# Changing a minibinder against a Shewanella GNAT acetyltransferase

The surface that the binder covers on this GNAT-family acetyltransferase from Shewanella is made mostly of beta strands and neighbouring loops. It mixes nonpolar side chains with polar and charged ones.

Target sequence: MEPILTERLTLREFTLADAADILALLTTPDFIRNIGDRGVKDLETAHAYLRDGPLQSYRQHGYGLWRIGLAGDDRFIGTCGLILRDTLPAVDIGYALLPAYYGQGYAIEAARACLAKRLEFGLGQVVAIVAEDNLPSQRLLEKLGMKFTGRVPFGEPAVDVRLYNLLSD

The binder has 71 residues and three helices. Its starting sequence is: SDDFTDSPEFRELYRNHFRRLARRARRDGDREAARRLRRIERRFGRDPDRDAYLLFLRFQDYVRRNGYRYQ

The two are predicted to dock like this:
């Protein structure tokens, strides 16, 4: 996939060389609280996560979670992308940033680029799930033009999460 | 919660999803999965109530355990 370029960001496919950055992101308290524990605790489990998650998604669909780097120096700041889950009714948009990069509009900038990119994969509808108490993410989804559609049970143990939808024209 | 949803958009979104998954299961030769997904789809789209909510939870568990999973 050609990199996705924005005003301040480069989004690209992860490779196994990104394992240390994945480890740093997936072990943050906010990632675990808002997204979940992926069992990544060292470089070996970070490699397995990349192999079985994003790298597999690129092979199967051409899309997945992408690496976000700063445009100038390619510094890793987080992930954003499109995820196909059998438990959700359309591709879901997800994102996570390292805490040092909160509050600078990077998440919305990356998410808008991911939404635009979906058209190249023939995708129209996008959904998102978000915890009831994650108000910043709810506001971001609203800024993307997504609408609250209802609550669904999700995860193990199952808890109700808010489902947002971006309808295809 | 047992207030599963009253949104027409939500019902339509998930009903279409169950139908697509049932078609995939049938193409893959998994007749049991196809039958279960069709039953969920028919009930979910017409009678979204407490029983439909419980059936939806069983569907999610079934999908997870049988390899119809996300990235």
């Amino acid at each position: 996939m050609e990199p996705i370029l924005t005003e301040r960001l480069t989004l690209r496919e992860f490779t196994l060389a990104d394992a240390a950055d994945i480890l740093a992101l997936l072990t943050t308290p906010d990632f675990i609280r808002n997204i979940g524990d992926r069992g990544v605790k060292d470089l070996e489990t970070a490699h397995a996560y990349l192999r079985d998650g994003p790298l597999q998604s690129y092979r199967q669909h051409g899309y997945g979670l992408w690496r976000i780097g700063l445009a100038g120096d390619d510094r890793f700041i987080g992930t954003c992308g499109l995820i196909l889950r059998d438990t959700l009714p359309a591709v879901d948009i997800g994102y996570a940033l390292l805490p040092a990069y909160y509050g600078q509009g990077y998440a919305i900038e990356a998410a808008r680029a991911c939404l635009a990119k979906r058209l190249e994969f023939g995708l129209g509808q996008v959904v998102a799930i978000v915890a009831e108490d994650n108000l910043p993410s709810q506001r971001l989804l609203e800024k993307l033009g997504m609408k609250f559609t209802g609550r669904v049970p999700f995860g193990e143990p199952a808890v109700d999460v808010r489902l947002y939808n971006l309808l295809s024209d | 919660s047992d207030d599963f949803t009253d949104s027409p958009e939500f019902r339509e979104l998930y009903r279409n999803h169950f139908r697509r998954l049932a078609r995939r299961a049938r193409r893959d030769g998994d007749r049991e999965a196809a039958r279960r997904l069709r039953r969920i789809e028919r009930r979910f789209g017409r009678d979204p109530d407490r029983d439909a909510y419980l059936l939806f939870l069983r569907f999610q568990d079934y999908v997870r355990r049988n390899g119809y999973r996300y990235q």

Every structure here is a prediction, and every statement about binding is inferred from those structures, with nothing measured. Each mutant is made from the best design so far, called the reference, and compared with it. Changes are always in the binder, and target residues are marked as such. The starting design has no reliable placement on the target, so its residues have no assignable contacts.

1. H17I/R24N/Q71R puts a branched hydrophobic residue and a neutral amide in helix 1, and a positive side chain at the C terminus. The predicted effect is negative. The mutant also lacks a reliable placement, so contacts cannot explain the result, and the reference stays.

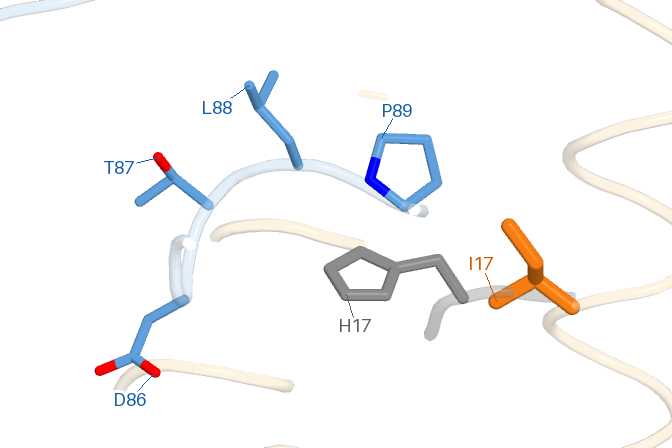
H17I is shown with target D86, T87, L88 and P89, with the old side chain gray, the new one orange and the target residues blue. Here and below, any dashes link polar atoms that lie close in one sampled model; a bond that most other predictions lack is treated as absent in the text.

2. S7N/H17R/A52P changes a loop serine, lengthens a side chain in helix 1 and puts proline in helix 3. This is expected to reduce affinity, and the binding mode remains unresolved. Proline lacks the backbone NH that a helix uses for hydrogen bonding, which makes it a plausible but unproven cause.

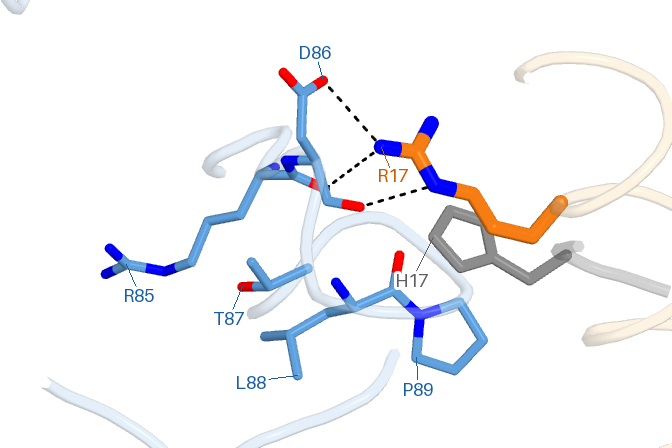
H17R is shown with target residues R85 through P89.

3. H17L alone replaces the polar imidazole ring in helix 1 with a nonpolar side chain that suits helices. The predicted effect is neutral, and the change is not kept. Extra hydrophobicity here appears insufficient to settle the binder on the target.

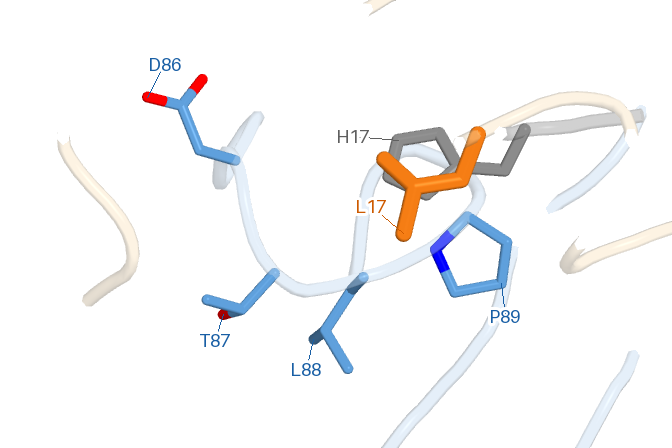
H17L is shown with target D86, T87, L88 and P89.

4. R20Y/L21D exchanges neighbouring basic and hydrophobic residues in helix 1 for an aromatic and an acidic one. The result is a predicted loss, again without a dependable pose. Aspartate forms helices poorly and may disturb the fold, although its effect cannot be separated from the tyrosine's.

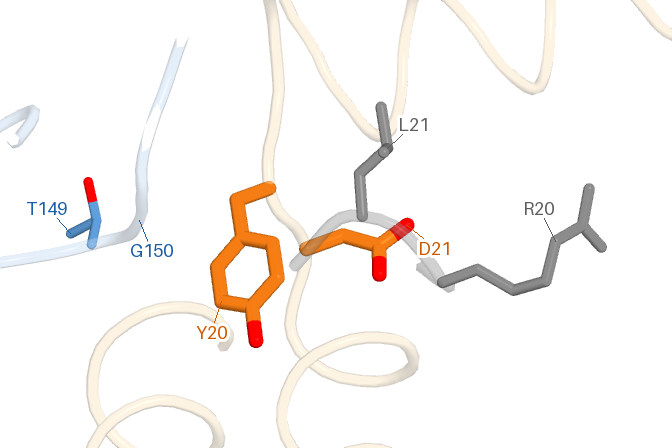
R20Y and L21D are shown with target T149 and G150, with the old binder laid onto the new pose.

5. Y14L removes an aromatic ring and its hydroxyl from helix 1. It is expected to reduce affinity. No trustworthy contacts explain why, but a single change does locate the effect: the prediction prefers tyrosine here, perhaps because it offers both a broad packing surface and a hydrogen-bonding group.

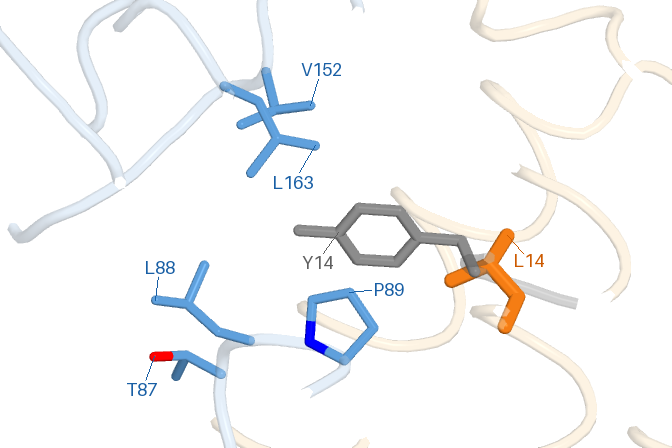
Y14L is shown with target T87, L88, P89, V152 and L163.

6. Y14L/F56L/Y70K removes aromatic rings from helix 1, helix 3 and the tail. The predicted effect is negative, and the placement stays uncertain. Since Y14L is unfavorable by itself, this mutant says little about the other two positions.

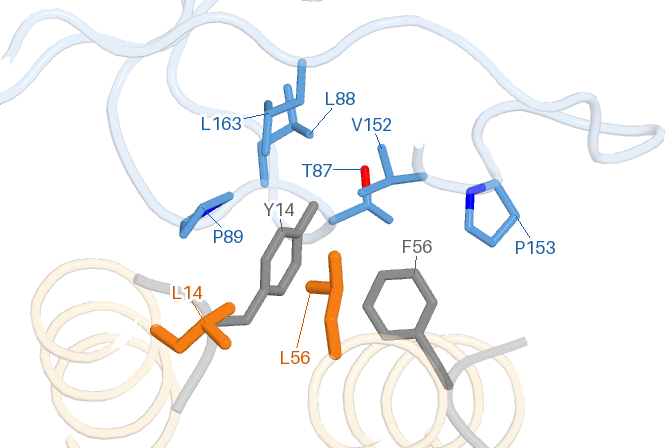
Y14L and F56L are shown with target T87, L88, P89, V152, P153 and L163.

7. L57M swaps a branched hydrophobic side chain in helix 3 for a longer, more flexible one. Predicted affinity is about unchanged, so the reference keeps leucine. No clear pose emerges, and the similar chemistry of the two residues may be why the exchange matters little.

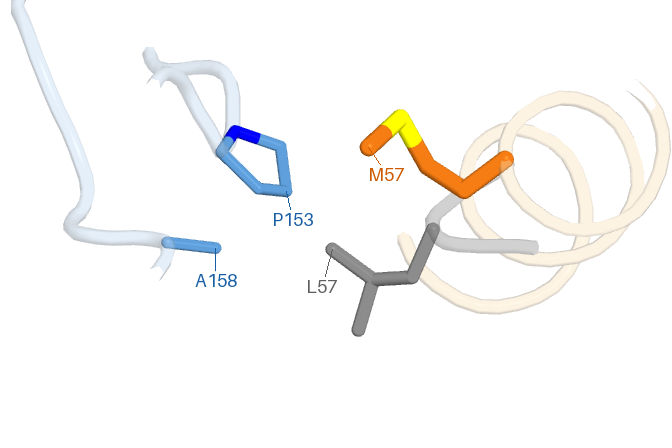
L57M is shown with target P153 and A158.

8. H17R/E32R/V63L adds arginine to helix 1, reverses a charge in helix 2 and enlarges a hydrophobic residue in helix 3. Together they give a predicted loss. The binder becomes more positive, but without a credible complex the result cannot be traced to charge or to packing.

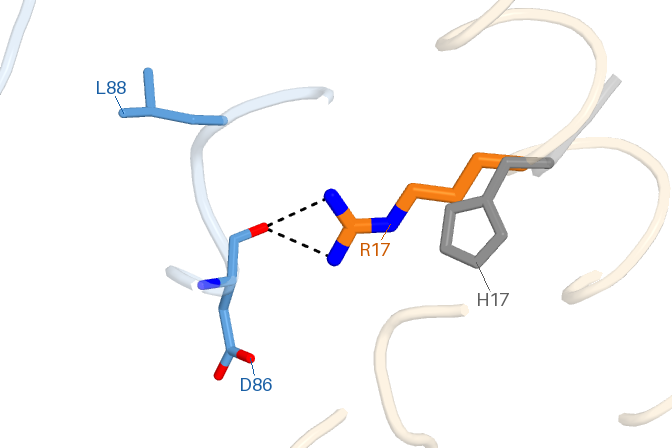
H17R is shown with target D86 and L88, with the old binder laid onto the new pose.

9. H17R/F59L/V63L pairs the same helix 1 arginine with two leucines in helix 3, one smaller and one larger than the residue it replaces. The mutant is expected to reduce affinity. Its contacts are undefined, and it shares two changes with mutant 8 without isolating either.

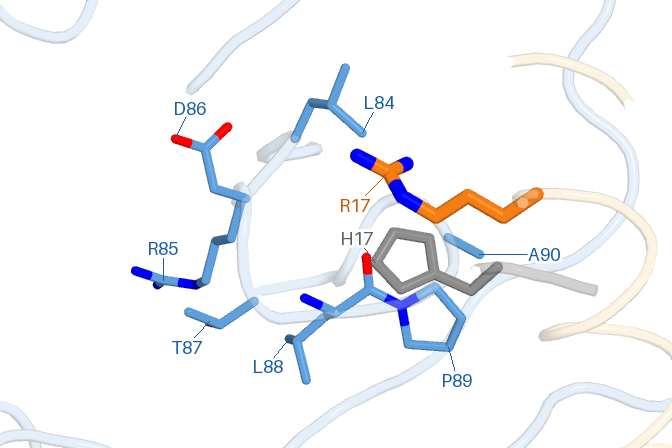
H17R is shown with target residues L84 through A90.

10. T5R/H17R/D28F adds arginines to the N-terminal loop and helix 1, and replaces an acid in that helix with phenylalanine. The predicted effect is negative, with the pose still unsettled. Every mutant containing H17R has fared worse, which casts suspicion on it, though it always comes with other changes.

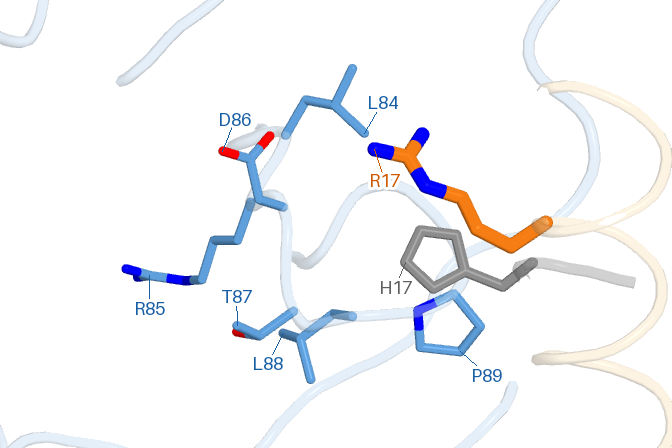
H17R is shown with target residues L84 through P89.

11. Q71F replaces the polar C-terminal residue with an aromatic one. There is neither a predicted gain nor a predicted loss, and the starting design remains the reference. The placement is still unreliable, perhaps because one ring on a chain end makes a poor anchor.

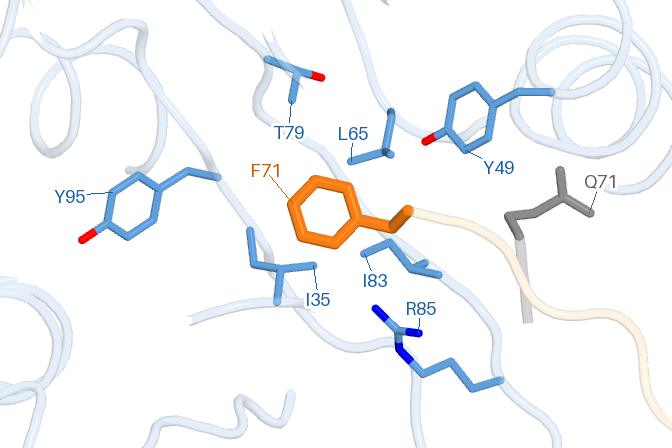
Q71F is shown with target residues including I35, Y49, I83 and Y95, with the old binder laid onto the new pose.

12. F10L trades a rigid aromatic ring in helix 1 for a smaller aliphatic side chain. The result is a large predicted gain, and this mutant becomes the reference. The binder now takes a defined pose, with L10 against target T149, G150, V152 and L163. Both residues are hydrophobic, so shape is the likely difference: leucine may fit this largely nonpolar strand surface where phenylalanine does not.

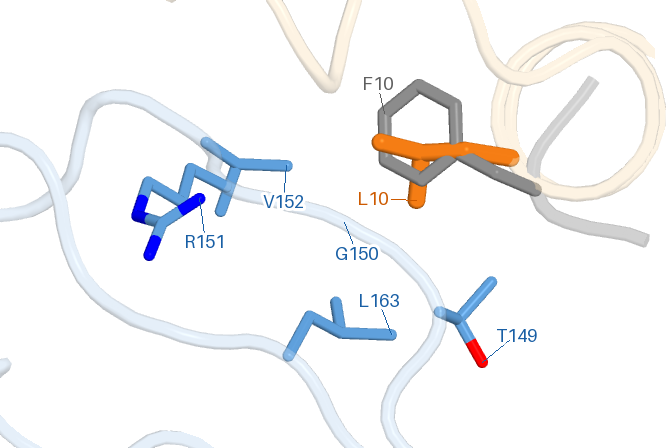
F10L is shown with target T149, G150, R151, V152 and L163.

13. S1Q/E9H/Y70V changes both ends of the binder and helix 1. In the reference, S1 and Y70 make no lasting target contact, while E9 forms a salt bridge with target K147 and rests against target T149. The mutant is expected to reduce affinity greatly, and the defined pose disappears. Mostly neutral histidine would replace the charge pair poorly, making E9H the leading suspect, although the other changes may contribute.

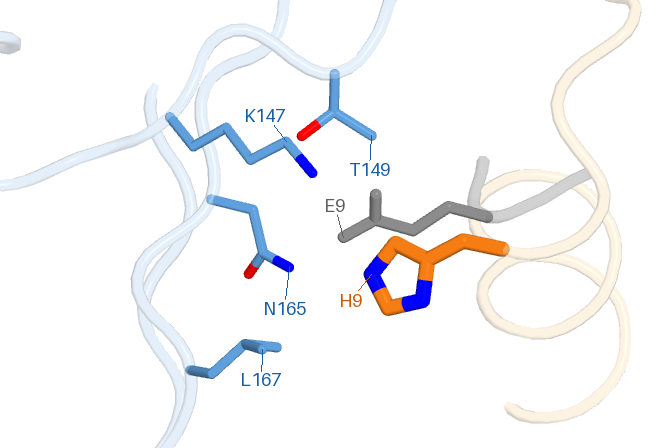
E9H is shown with target K147, T149, N165 and L167, with the mutant laid onto the earlier design's pose.

14. A52V/V63N alters helix 3, where A52 has no consistent target contact and V63 lies against target D86 and T87. The predicted effect is negative. Neither new residue holds a contact, and binder Y14 loses its packing against target L163, though binder E9 gains a hydrogen bond to target N165. Losing valine's nonpolar contact with the target loop is a likely cause.

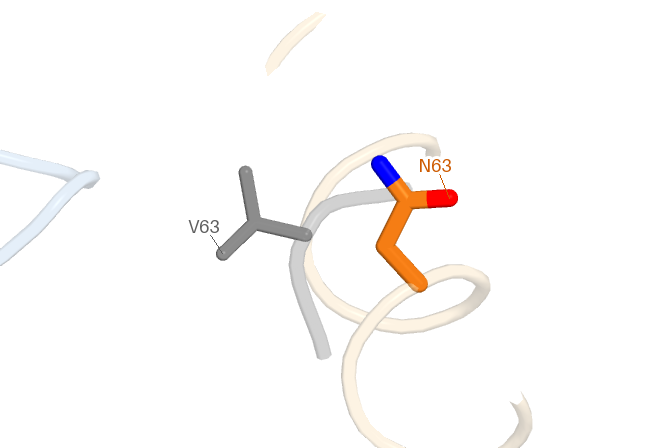
V63N is shown with the old binder laid onto the new pose and no target residue close enough to draw.

15. V63N alone puts a polar amide in place of the valine that meets target D86 and T87. A large predicted loss follows, and the binder can no longer be placed reliably. This reference apparently depends on valine's packing, or tolerates asparagine poorly within the helix. The milder result of mutant 14 suggests that A52V partly offsets the damage.

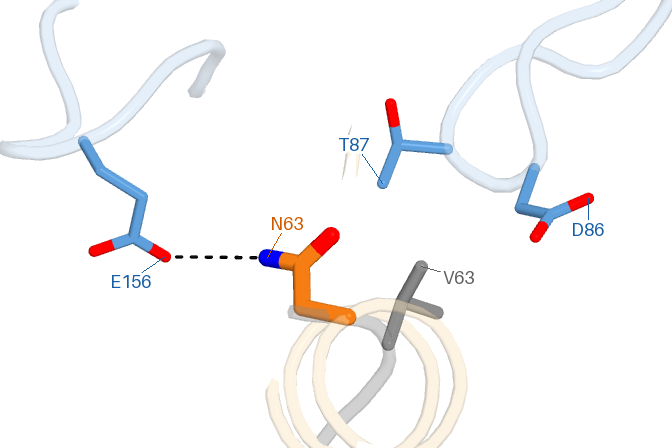
V63N is shown with target D86, T87 and E156.

16. T5V/F18Y replaces a hydroxyl with a methyl in the N-terminal loop and adds a hydroxyl to a ring in helix 1. Neither old residue steadily touches the target. The pair is expected to reduce affinity and is not kept. The new residues make no steady contact either. Elsewhere, binder L13 gains packing against target Q125 and N165, while binder E9 loses it against target T149. These shifts do not clearly explain the result.

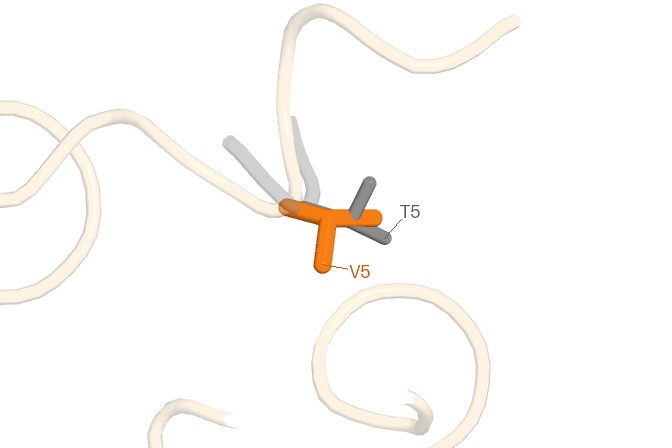
T5V is shown with no target residue close enough to draw.

17. E12R/D51F/F59A reverses a charge in helix 1, and in helix 3 replaces an acid with a ring and trims another ring to a methyl. E12 and D51 have no stable target contacts, and F59 only grazes target D86. The predicted effect is positive, and all three changes join F10L in the reference. R12 and F51 remain without steady contacts, A59 brushes target T87, and the pose shifts. Binder F4 now meets target T149, binder L10 target N165, and binder L13 target Q125. In exchange, binder S7 loses a hydrogen bond to the backbone of target T149, and binder E9 and L10 stop packing against target T149 and G150, respectively. The benefit may come from this reseating, but no single change can be credited.

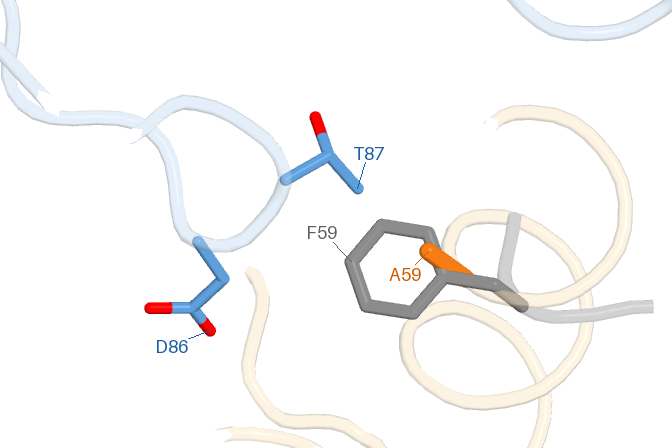
F59A is shown with target D86 and T87.

18. S1D/V63N puts an acid at the N terminus, which has no steady contact, and replaces the valine still resting on target D86 and T87. The outcome is a predicted loss, so the reference stands. D1 only skims target F148, and N63 keeps just a faint touch on the valine's partners. Weaker packing at position 63 would fit both earlier V63N mutants.

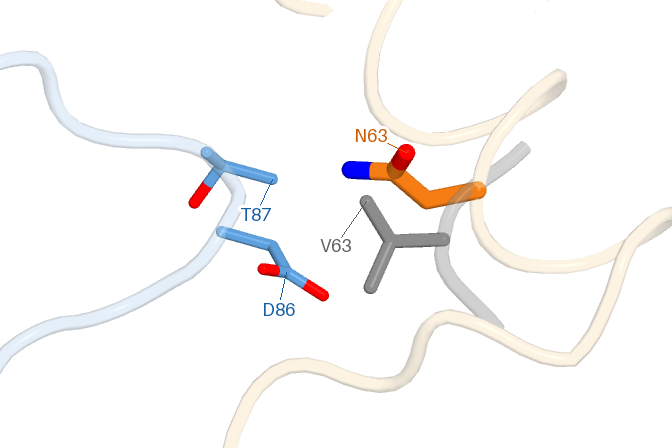
V63N is shown with target D86 and T87.

19. F18Y/A52V adds a hydroxyl to F18 in helix 1, which lightly touches target T87, and enlarges A52 in helix 3, which has no regular contact. The pair is expected to enhance affinity greatly and becomes the reference. Y18 lies against target T87 and hydrogen bonds to its backbone, while V52 just reaches target L163. Binder F4, Y53 and F56 gain packing against target L163, R151 and T87, respectively, as binder Q60 and V63 lose theirs against target T87. The new hydrogen bond is a plausible contributor, though the two changes are not separated. Both appeared earlier in rejected mutants, where neither held a contact, so their value probably depends on the shifted pose or on the changes accompanying them.

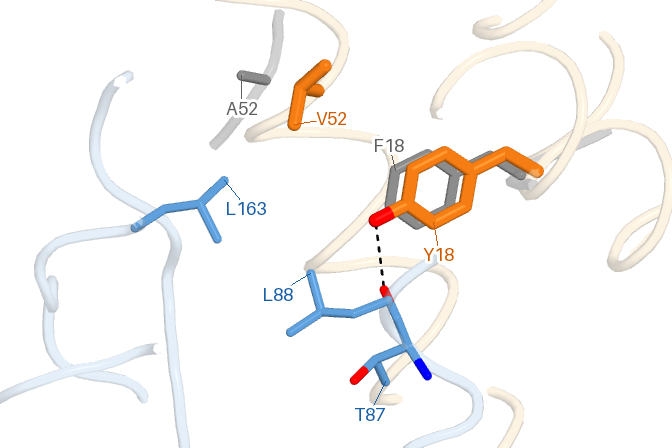
F18Y and A52V are shown with target T87, L88 and L163.

The best design is mutant 19, which carries F10L/E12R/F18Y/D51F/A52V/F59A. It has a confidently modelled interface and shows a large predicted gain over the start.

Its sequence is: SDDFTDSPELRRLYRNHYRRLARRARRDGDREAARRLRRIERRFGRDPDRFVYLLFLRAQDYVRRNGYRYQ

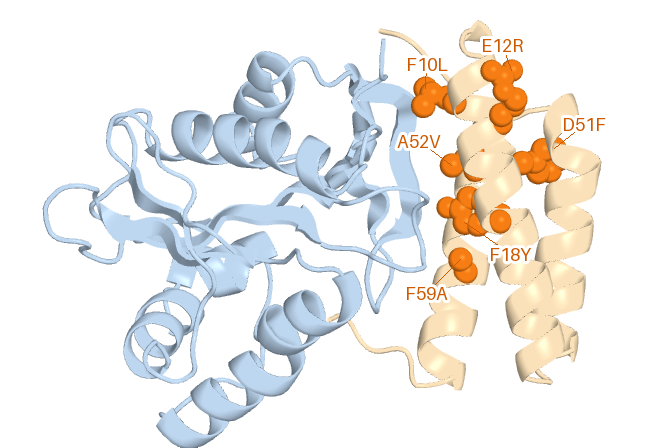
The whole final complex is shown with the target pale blue, the binder pale orange and the side chains that differ from the start as orange spheres.

Against the target's strands, the predictions favor hydrophobic side chains of suitable shape. The clearest case is leucine over phenylalanine at binder position 10, which ends up against target N165 and L167. Binder F4 covers target T149 and L163, and binder L13 meets target P89 and Q125. Tyrosine suits binder position 14, where it lies against target P89 and L163 and hydrogen bonds to target N165.

At the target loop from D86 to P89, they favor helix 1 residues that combine packing with hydrogen bonds to the backbone. Binder H17 bonds to target D86 and L88, and binder Y18 to target T87, while binder R24 adds a salt bridge to target D86.

On helix 3, the favored design uses aromatic Y53 and F56, with L57, to cover target R151 through F154, and both F56 and the small A59 meet target T87. Polar groups complete this face: binder Y53 hydrogen bonds to target D160, binder Q60 bonds to the backbone of target P153 and G155, and binder R64 pairs with target E156. Most of these roles rest on modelled contacts rather than isolated changes.

The predictions argue most directly against asparagine at binder position 63 and leucine at position 14. H17R, E9H, and the helix-disfavoring L21D and A52P also deserve caution, although they appear only in combinations.